# Exploring a minibinder's interface with phosphoglycerate mutase

The target is phosphoglycerate mutase from Flavobacteriaceae.

Target sequence: MKPFCLLFLLLLSFQGFSQESSNKTSTYFLIRHAEKDRTDLSNPNPHLSEIGLKRATQWDSIFSQVPFDRIFSTDYFRTLETVGPIAKRFNIEIELYDPNNLDINTFLNDTKGQTVLIVGHSNTTPAIANALISQDKYLMMEDNNNSFLYIVVLFKETVTDYILTID

Starting binder: QYRPSPFERRLERELRAAGPSLSGSLLRVIIFILATGYRDIRTTDLTPEERRIRVAHAVTVAALLAGDLDAADRAIYESVVAEFIRLLL

Predicted complex (target, then binder):
Amino acid sequence: MKPFCLLFLLLLSFQGFSQESSNKTSTYFLIRHAEKDRTDLSNPNPHLSEIGLKRATQWDSIFSQVPFDRIFSTDYFRTLETVGPIAKRFNIEIELYDPNNLDINTFLNDTKGQTVLIVGHSNTTPAIANALISQDKYLMMEDNNNSFLYIVVLFKETVTDYILTID
Amino acid sequence: QYRPSPFERRLERELRAAGPSLSGSLLRVIIFILATGYRDIRTTDLTPEERRIRVAHAVTVAALLAGDLDAADRAIYESVVAEFIRLLL
Repeated sequence: MKPFCLLFLLLLSFQGFSQESSNKTSTYFLIRHAEKDRTDLSNPNPHLSEIGLKRATQWDSIFSQVPFDRIFSTDYFRTLETVGPIAKRFNIEIELYDPNNLDINTFLNDTKGQTVLIVGHSNTTPAIANALISQDKYLMMEDNNNSFLYIVVLFKETVTDYILTID
Repeated sequence: QYRPSPFERRLERELRAAGPSLSGSLLRVIIFILATGYRDIRTTDLTPEERRIRVAHAVTVAALLAGDLDAADRAIYESVVAEFIRLLL
């Protein structure tokens, strides 16, 4: 009886401690869409080029062991196709967002404690990274840059960010 | 002017030595994250708790990316992470 009562008290303490100390880490991976087809300048919604499809496969390989909870994309062929292989790998539905109508505080609350992939554009991707870190740090990407990976990690009031070039 | 530590010079050597495979590509990404984190943590005025959290963030991101390392690259990764923790905590 006493060993069982002690185990029950330990489980309650662990559950209470786990609840209070399991204020979970939020992790955001942000990329621009891969290389788009540029052969028809009149097309407002091009698909990925052959090089872009290769980069989408590269992203899938790099992220193959990352335990994503959510994948967010704008509603363009180039963004959807960039993360399509990853979404298929993890059997995750791609959630659409409008970068011009994103409430960062609501987004942070909705994704708290999760590992999240966000695909966007040369202007909106660094802007979302800046909003997540509450700093005006990252500039608009060059038009020919499809190789940046932004990583933002949040726990309590501490924010850590990285930028990498993936070639 | 910033001067790299012996650890940062080791990280640069490992970065250059990593091979062209998927495993080598992941190791380069991990080394870059750790090098960036190491410099940031050493050059920022942090409380002990802030330091511990930033070390944990770098190690967590490295671990998220380490799943497909081959045995040789995994040994390097484990050694580098251990030294990162030892030097910063």

All structures and outcomes here are computed predictions that no measurement has verified.

## Along the binder's third helix

Round 1. Is the binder improved by changing His57 to Tyr? The histidine rests against the target's Val153, Leu154, Thr158 and Thr160, and hydrogen bonds to Thr160.

Prediction: It appears not; binding worsens sharply. The variant has no reliable placement on the target. Tyrosine is probably too long to fit these strands and keep the hydrogen bond.

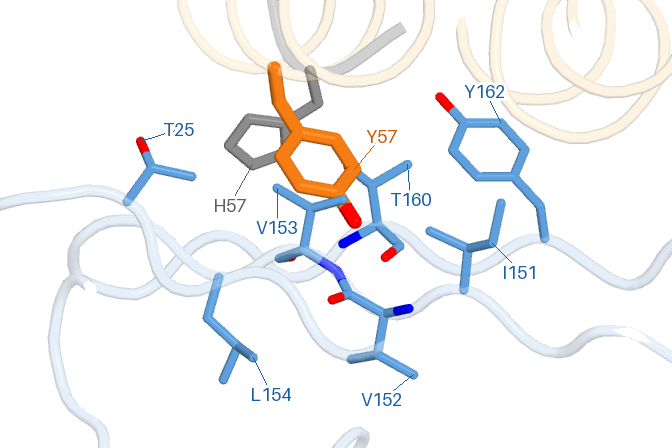
His57 to Tyr overlaid on the earlier pose, with the old side chain gray, the new one orange, and target residues including Val153 and Thr160 blue. In every panel, a dashed line is a polar contact in that particular model; a bond that most other predictions lack is treated as absent in the text.

Round 2. Binder Glu49 forms a salt bridge with target Lys156. What is the net effect of changing Glu49 to Ile?

Prediction: A large loss in binding, with no convincing complex. Isoleucine cannot pair with the lysine's charge, which may account for it.

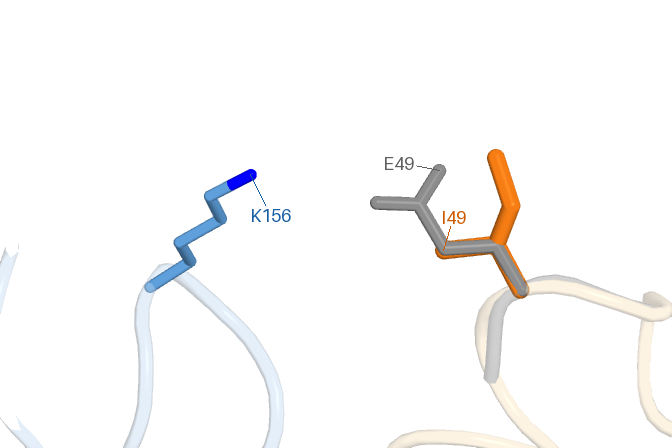
Glu49 to Ile on the earlier pose, beside target Lys156.

Round 3. What happens if we combine Gly37 to Ile, Ile53 to Ser and Leu65 to Trp? Ile53 lies against target Phe155 and Thr158, while Gly37 only grazes target Tyr162, and Leu65 brushes target Ile62 and Val66.

Prediction: Binding gets much weaker. The binder sits differently, with Ile37 on target Tyr162 and Leu164, Trp65 on target Val153 and Thr160, and Ser53 lacking a consistent partner. Lost hydrophobic contact and added bulk could both contribute.

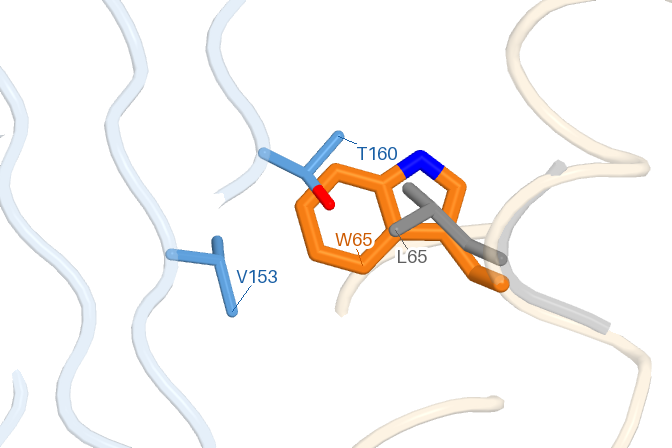
Leu65 to Trp in the variant's pose, with target Val153 and Thr160.

Round 4. Binder Arg54 leans on target Thr158. Does changing Arg54 to Met improve the design?

Prediction: It appears not; binding is far worse, and no clear binding mode emerges. The arginine's polar tip may matter, though this contact alone hardly explains the loss.

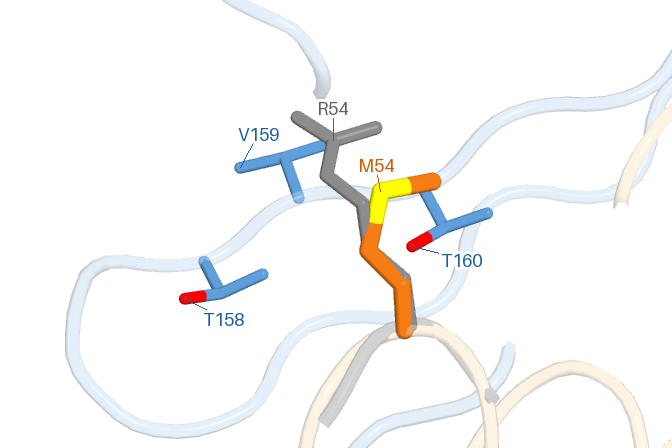
Arg54 to Met on the earlier pose, near target Thr158, Val159 and Thr160.

## The second helix and target Leu164

Round 5. Binder Ile33 nestles against target Tyr162 and Leu164. What is the net effect of changing Ile33 to Leu?

Prediction: A large loss in binding, leaving the binder's position uncertain. The two residues are the same size, so the site probably depends on isoleucine's shape, which branches close to the backbone.

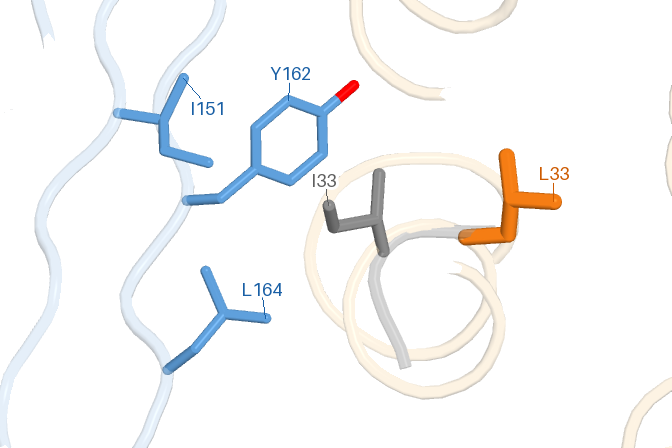
Ile33 to Leu on the earlier pose, with target Ile151, Tyr162 and Leu164.

Round 6. Binder Phe32 also touches target Leu164. What happens if we change Phe32 to Tyr?

Prediction: Binding improves, and Tyr32 is carried forward in the best design so far. The ring keeps its Leu164 contact, and binder Leu64 gains one with target Thr27. A more polar residue may suit position 32, though the contacts offer no clear explanation.

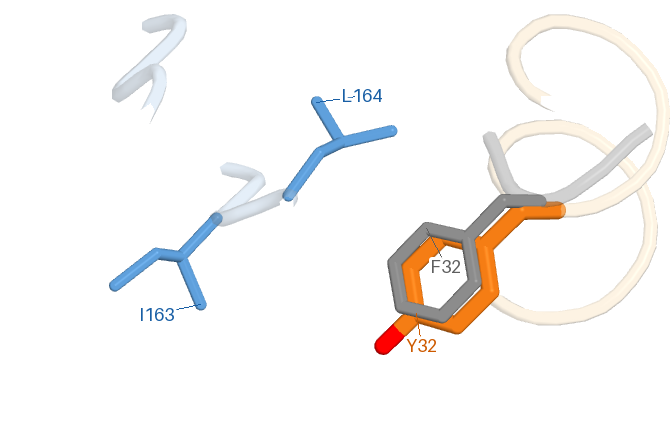
Phe32 to Tyr beside target Ile163 and Leu164.

## Across the target's strands and neighboring loop

Round 7. Is the best design so far improved by changing His57 to Val? Here the histidine touches target Val153 through Phe155 and Thr158, and still hydrogen bonds to Thr160.

Prediction: It appears not; binding falls steeply, with no dependable docking. Since both a larger and a smaller residue fare badly, histidine likely supplies a particular combination of reach and hydrogen bonding.

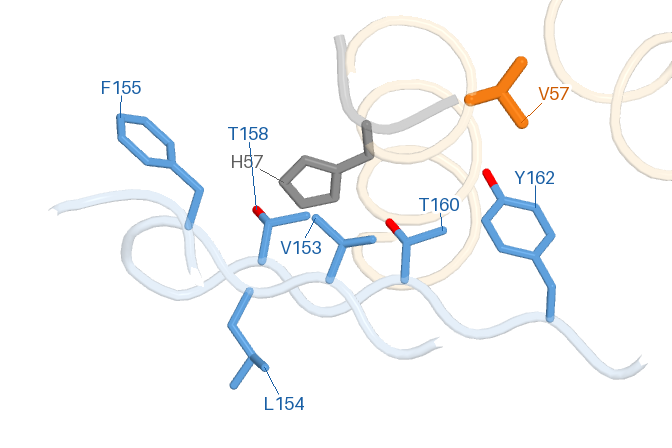
His57 to Val on the earlier pose, facing target Val153, Phe155 and Thr160.

Round 8. Binder Leu64 sits against target Thr27, Phe29 and Pro67. What is the net effect of changing Leu64 to Lys?

Prediction: A large loss in binding. Lysine keeps those partners and adds a hydrogen bond to target Thr115, but binder Ile33 loses touch with target Leu164. The new bond probably cannot repay the cost of putting a charge on a mostly nonpolar patch.

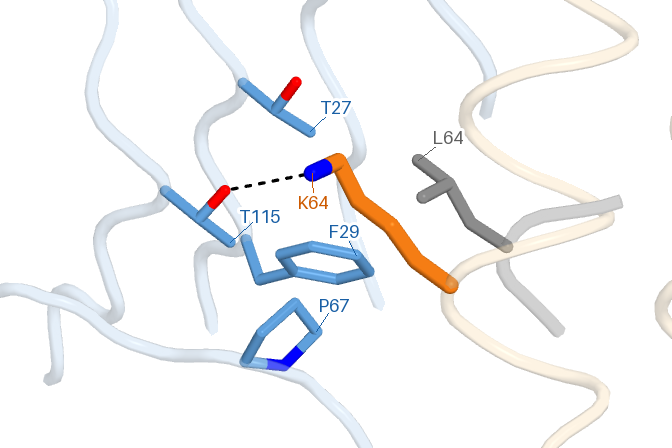
Leu64 to Lys among target Thr27, Phe29, Pro67 and Thr115.

Round 9. What happens if we go with Leu26 to Ile, Ile33 to Tyr and Gly67 to His? Leu26 meets target Ile62, Ile33 meets target Tyr162 and Leu164, and Gly67 skims target Gln65.

Prediction: Binding gets much weaker, and the complex is poorly defined. Round 5 makes position 33 a suspect, but the replacements cannot be judged separately.

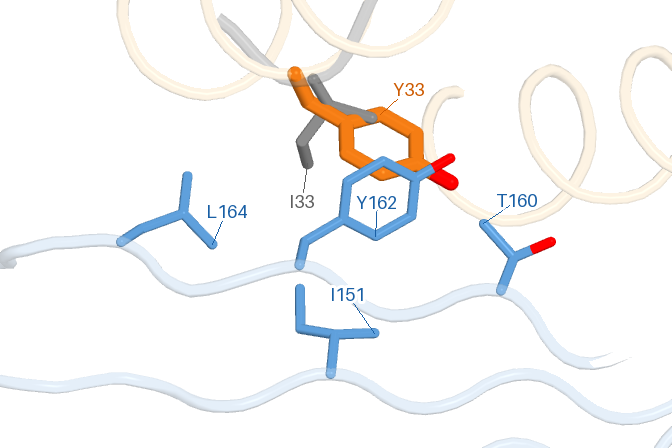
Ile33 to Tyr on the earlier pose, near target Tyr162 and Leu164.

Round 10. Does changing Ile53 to Tyr, where the binder meets target Phe155 and Thr158, improve it?

Prediction: It appears not; binding worsens greatly, with no trustworthy placement. Aromatic rings often pair well, but tyrosine may fit beside Phe155 less neatly than a compact, nonpolar side chain.

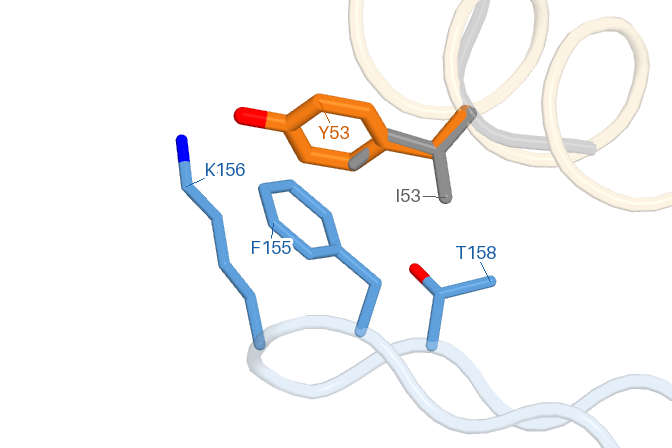
Ile53 to Tyr on the earlier pose, with target Phe155, Lys156 and Thr158.

Round 11. What is the net effect of combining Arg54 to Gln, Val61 to Phe and Asp68 to Asn? Arg54 now only brushes target Thr158 through Thr160, and Val61 rests on target Ile151. Asp68 hydrogen bonds to target Ser64 and touches Gln65.

Prediction: A large loss in binding, without a credible complex. Crowding at Ile151 is one possible cause, and removing two charges is another.

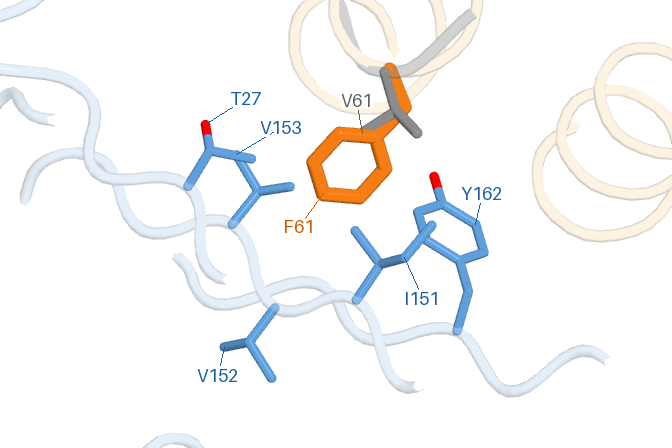
Val61 to Phe on the earlier pose, near target Ile151, Val153 and Tyr162.

Round 12. Binder Ala58 makes only light contact with target Tyr162. What happens if we change Ala58 to Asn?

Prediction: Binding gets far weaker, and the binder cannot be placed with confidence. Its helix may pass so close to the target here that only a small side chain fits.

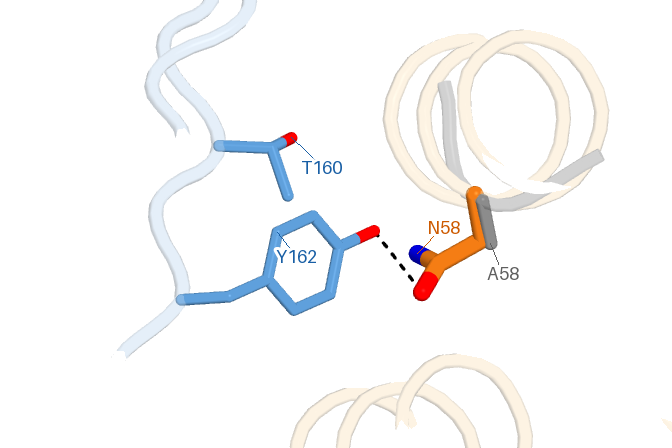
Ala58 to Asn beside target Thr160 and Tyr162.

Round 13. Is the binder improved by Ala58 to Trp, Val61 to Phe and Asp68 to Thr together? On the target, the alanine grazes Tyr162, the valine touches Ile151, and the aspartate engages Ser64 and Gln65.

Prediction: It appears not; binding is much worse, with no settled arrangement. Two added rings on one helix face plausibly overcrowd it, although losing the aspartate could also matter.

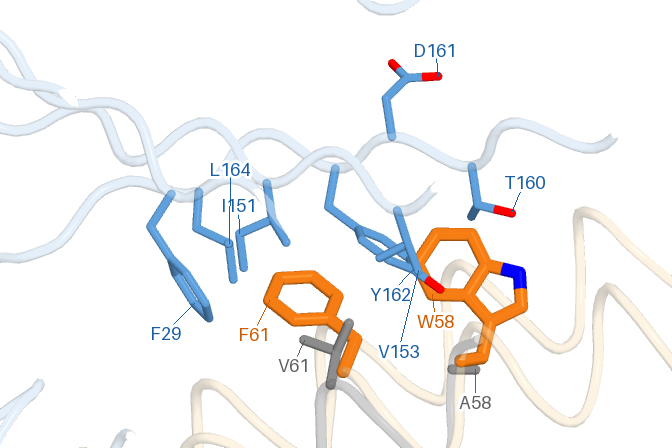
Val61 to Phe and Ala58 to Trp on the earlier pose, with target Ile151, Thr160 and Tyr162.

Round 14. What is the net effect of Arg54 to Met now that the binder carries Tyr32? In this design, the arginine just skims target Thr158, Val159 and Thr160.

Prediction: Again a large loss in binding, and no clear docking. Such faint contacts do not explain it; arginine's charge or hydrogen bonding ability may be involved.

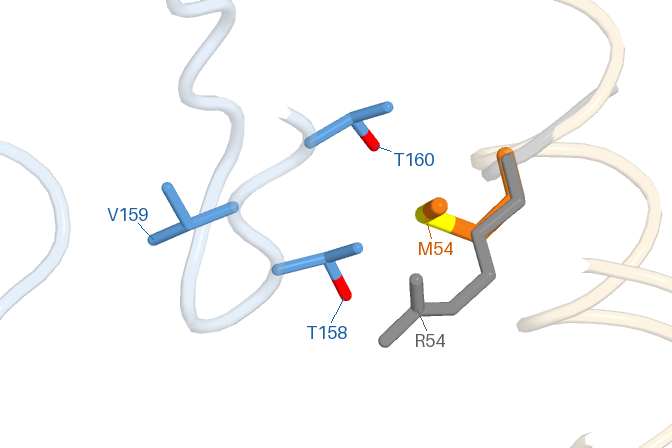
Arg54 to Met on the earlier pose, alongside target Thr158 through Thr160.

Round 15. What happens if we change Ile53 to Arg, at the binder's contact with target Phe155 and Thr158?

Prediction: Binding weakens severely, and the binding mode is uncertain. As with tyrosine, a longer, more polar residue seems a poor substitute against the target's phenyl ring.

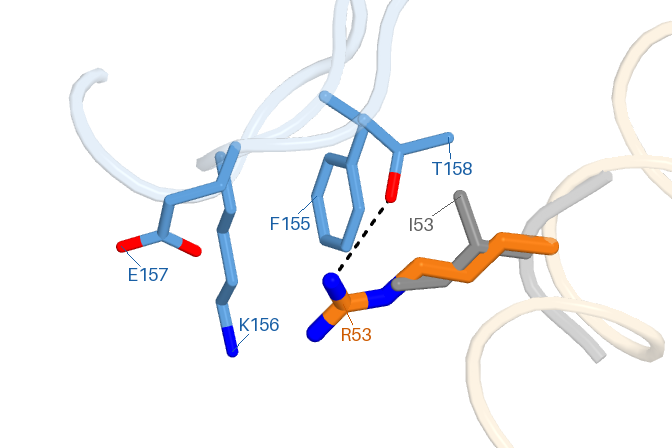
Ile53 to Arg near target Phe155, Lys156, Glu157 and Thr158.

## Around target Ile62, Leu164 and Phe29

Round 16. Binder Val29 touches target Leu164. Is the design improved by changing Val29 to Ile?

Prediction: It appears so, by a wide margin, and Ile29 joins Tyr32 in the best design so far. It keeps Leu164 and also reaches target Ile62 and Ile166, while binder Arg54 gains a hydrogen bond to the backbone of target Val159. The extra carbon likely fills a hydrophobic gap between the target's helix and strand.

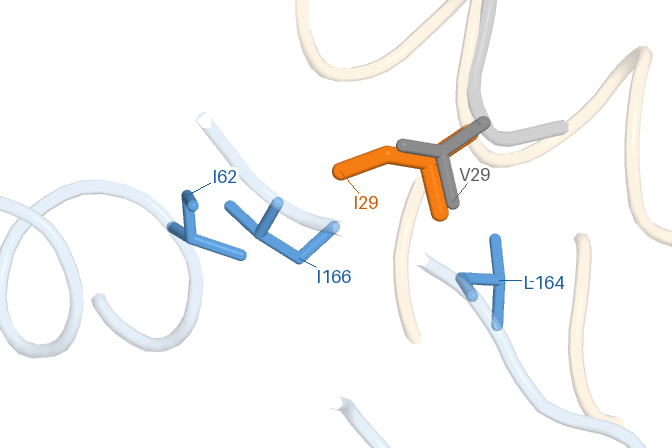
Val29 to Ile among target Ile62, Leu164 and Ile166.

Round 17. What is the net effect of combining Tyr32 to Gln, Thr36 to Gln and Leu65 to Phe? Tyr32 lies on target Leu164 and Thr36 on target Tyr162, while Leu65 scarcely reaches target Phe29, Ile62 and Val66.

Prediction: A net gain in binding, and all three replacements are kept. Gln32 retains the Leu164 contact and hydrogen bonds to the target backbone at Thr165, while Gln36 bonds to it at Ile163. Phe65 settles against target Phe29, Ile62, Phe63 and Val66.

Elsewhere, binder Ala58 gains a backbone hydrogen bond to target Tyr162, and binder Leu64 reaches target Val66. Binder Arg54 lets go of target Thr158 and Val159, as His57 does of target Leu154. Both the backbone bonding and the fuller hydrophobic patch could help, but no single replacement can take the credit.

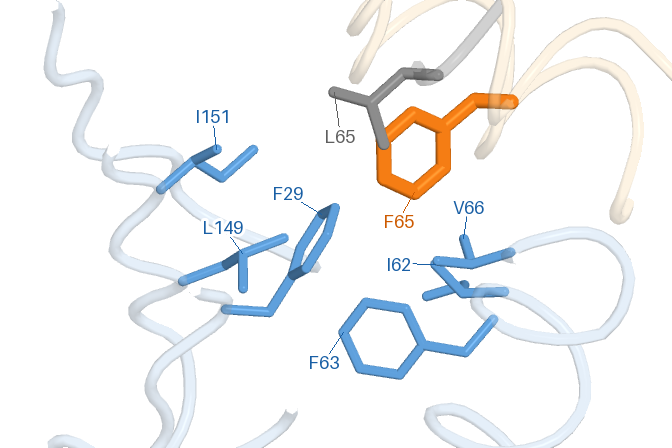
Leu65 to Phe with target Phe29, Ile62, Phe63 and Val66.

Round 18. Binder Leu64 now contacts target Phe29, Val66 and Pro67. What happens if we change Leu64 to Phe?

Prediction: Nothing really; binding is roughly unchanged, so Leu64 stays. The ring touches the same residues, suggesting that this patch accepts either hydrophobic side chain without rewarding extra size.

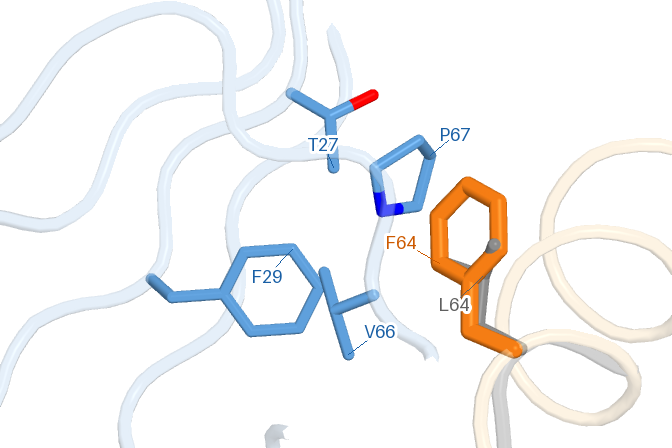
Leu64 to Phe beside target Thr27, Phe29, Val66 and Pro67.

## What this target wants from a binder

The best design overall comes from round 17 and is predicted to bind far better than the start. It carries Val29 to Ile, Phe32 to Gln, Thr36 to Gln and Leu65 to Phe.

Final binder: QYRPSPFERRLERELRAAGPSLSGSLLRIIIQILAQGYRDIRTTDLTPEERRIRVAHAVTVAALFAGDLDAADRAIYESVVAEFIRLLL

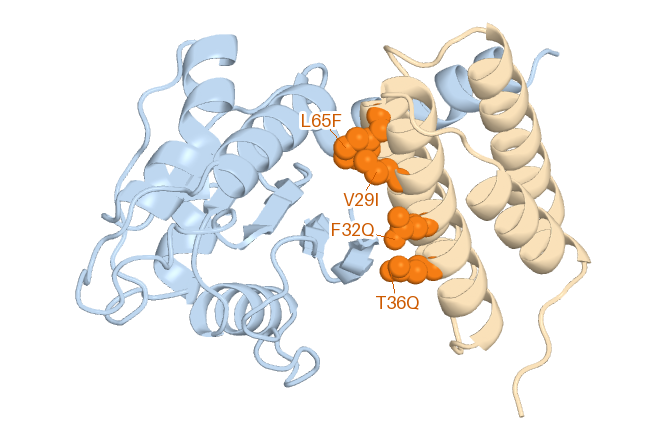
The final complex, with the target pale blue, the binder pale orange, and side chains that differ from the start as orange spheres.

The predictions favor closely fitted hydrophobic side chains. On the binder's second helix, Ile29 bridges target Ile62, Leu164 and Ile166, and Ile33 covers target Tyr162 and Leu164. On the third, Ile53 meets target Phe155, Val61 meets target Ile151, and either Leu or Phe suits position 64. Phe65 is favored as part of a set with Gln32 and Gln36, whose amides bond to the target's backbone.

They also favor keeping binder His57 for its fit and hydrogen bond at target Thr160, and a small residue at position 58. Binder Glu49 and Arg54 are best left in place, since nonpolar replacements fare badly, although neither is a main contact in the final complex.

The changes to avoid, by these predictions, are a positive charge at binder position 64, long polar residues at 53, added bulk around 58 and 61 (the latter tested only in combinations), and even a shift in branching at 33.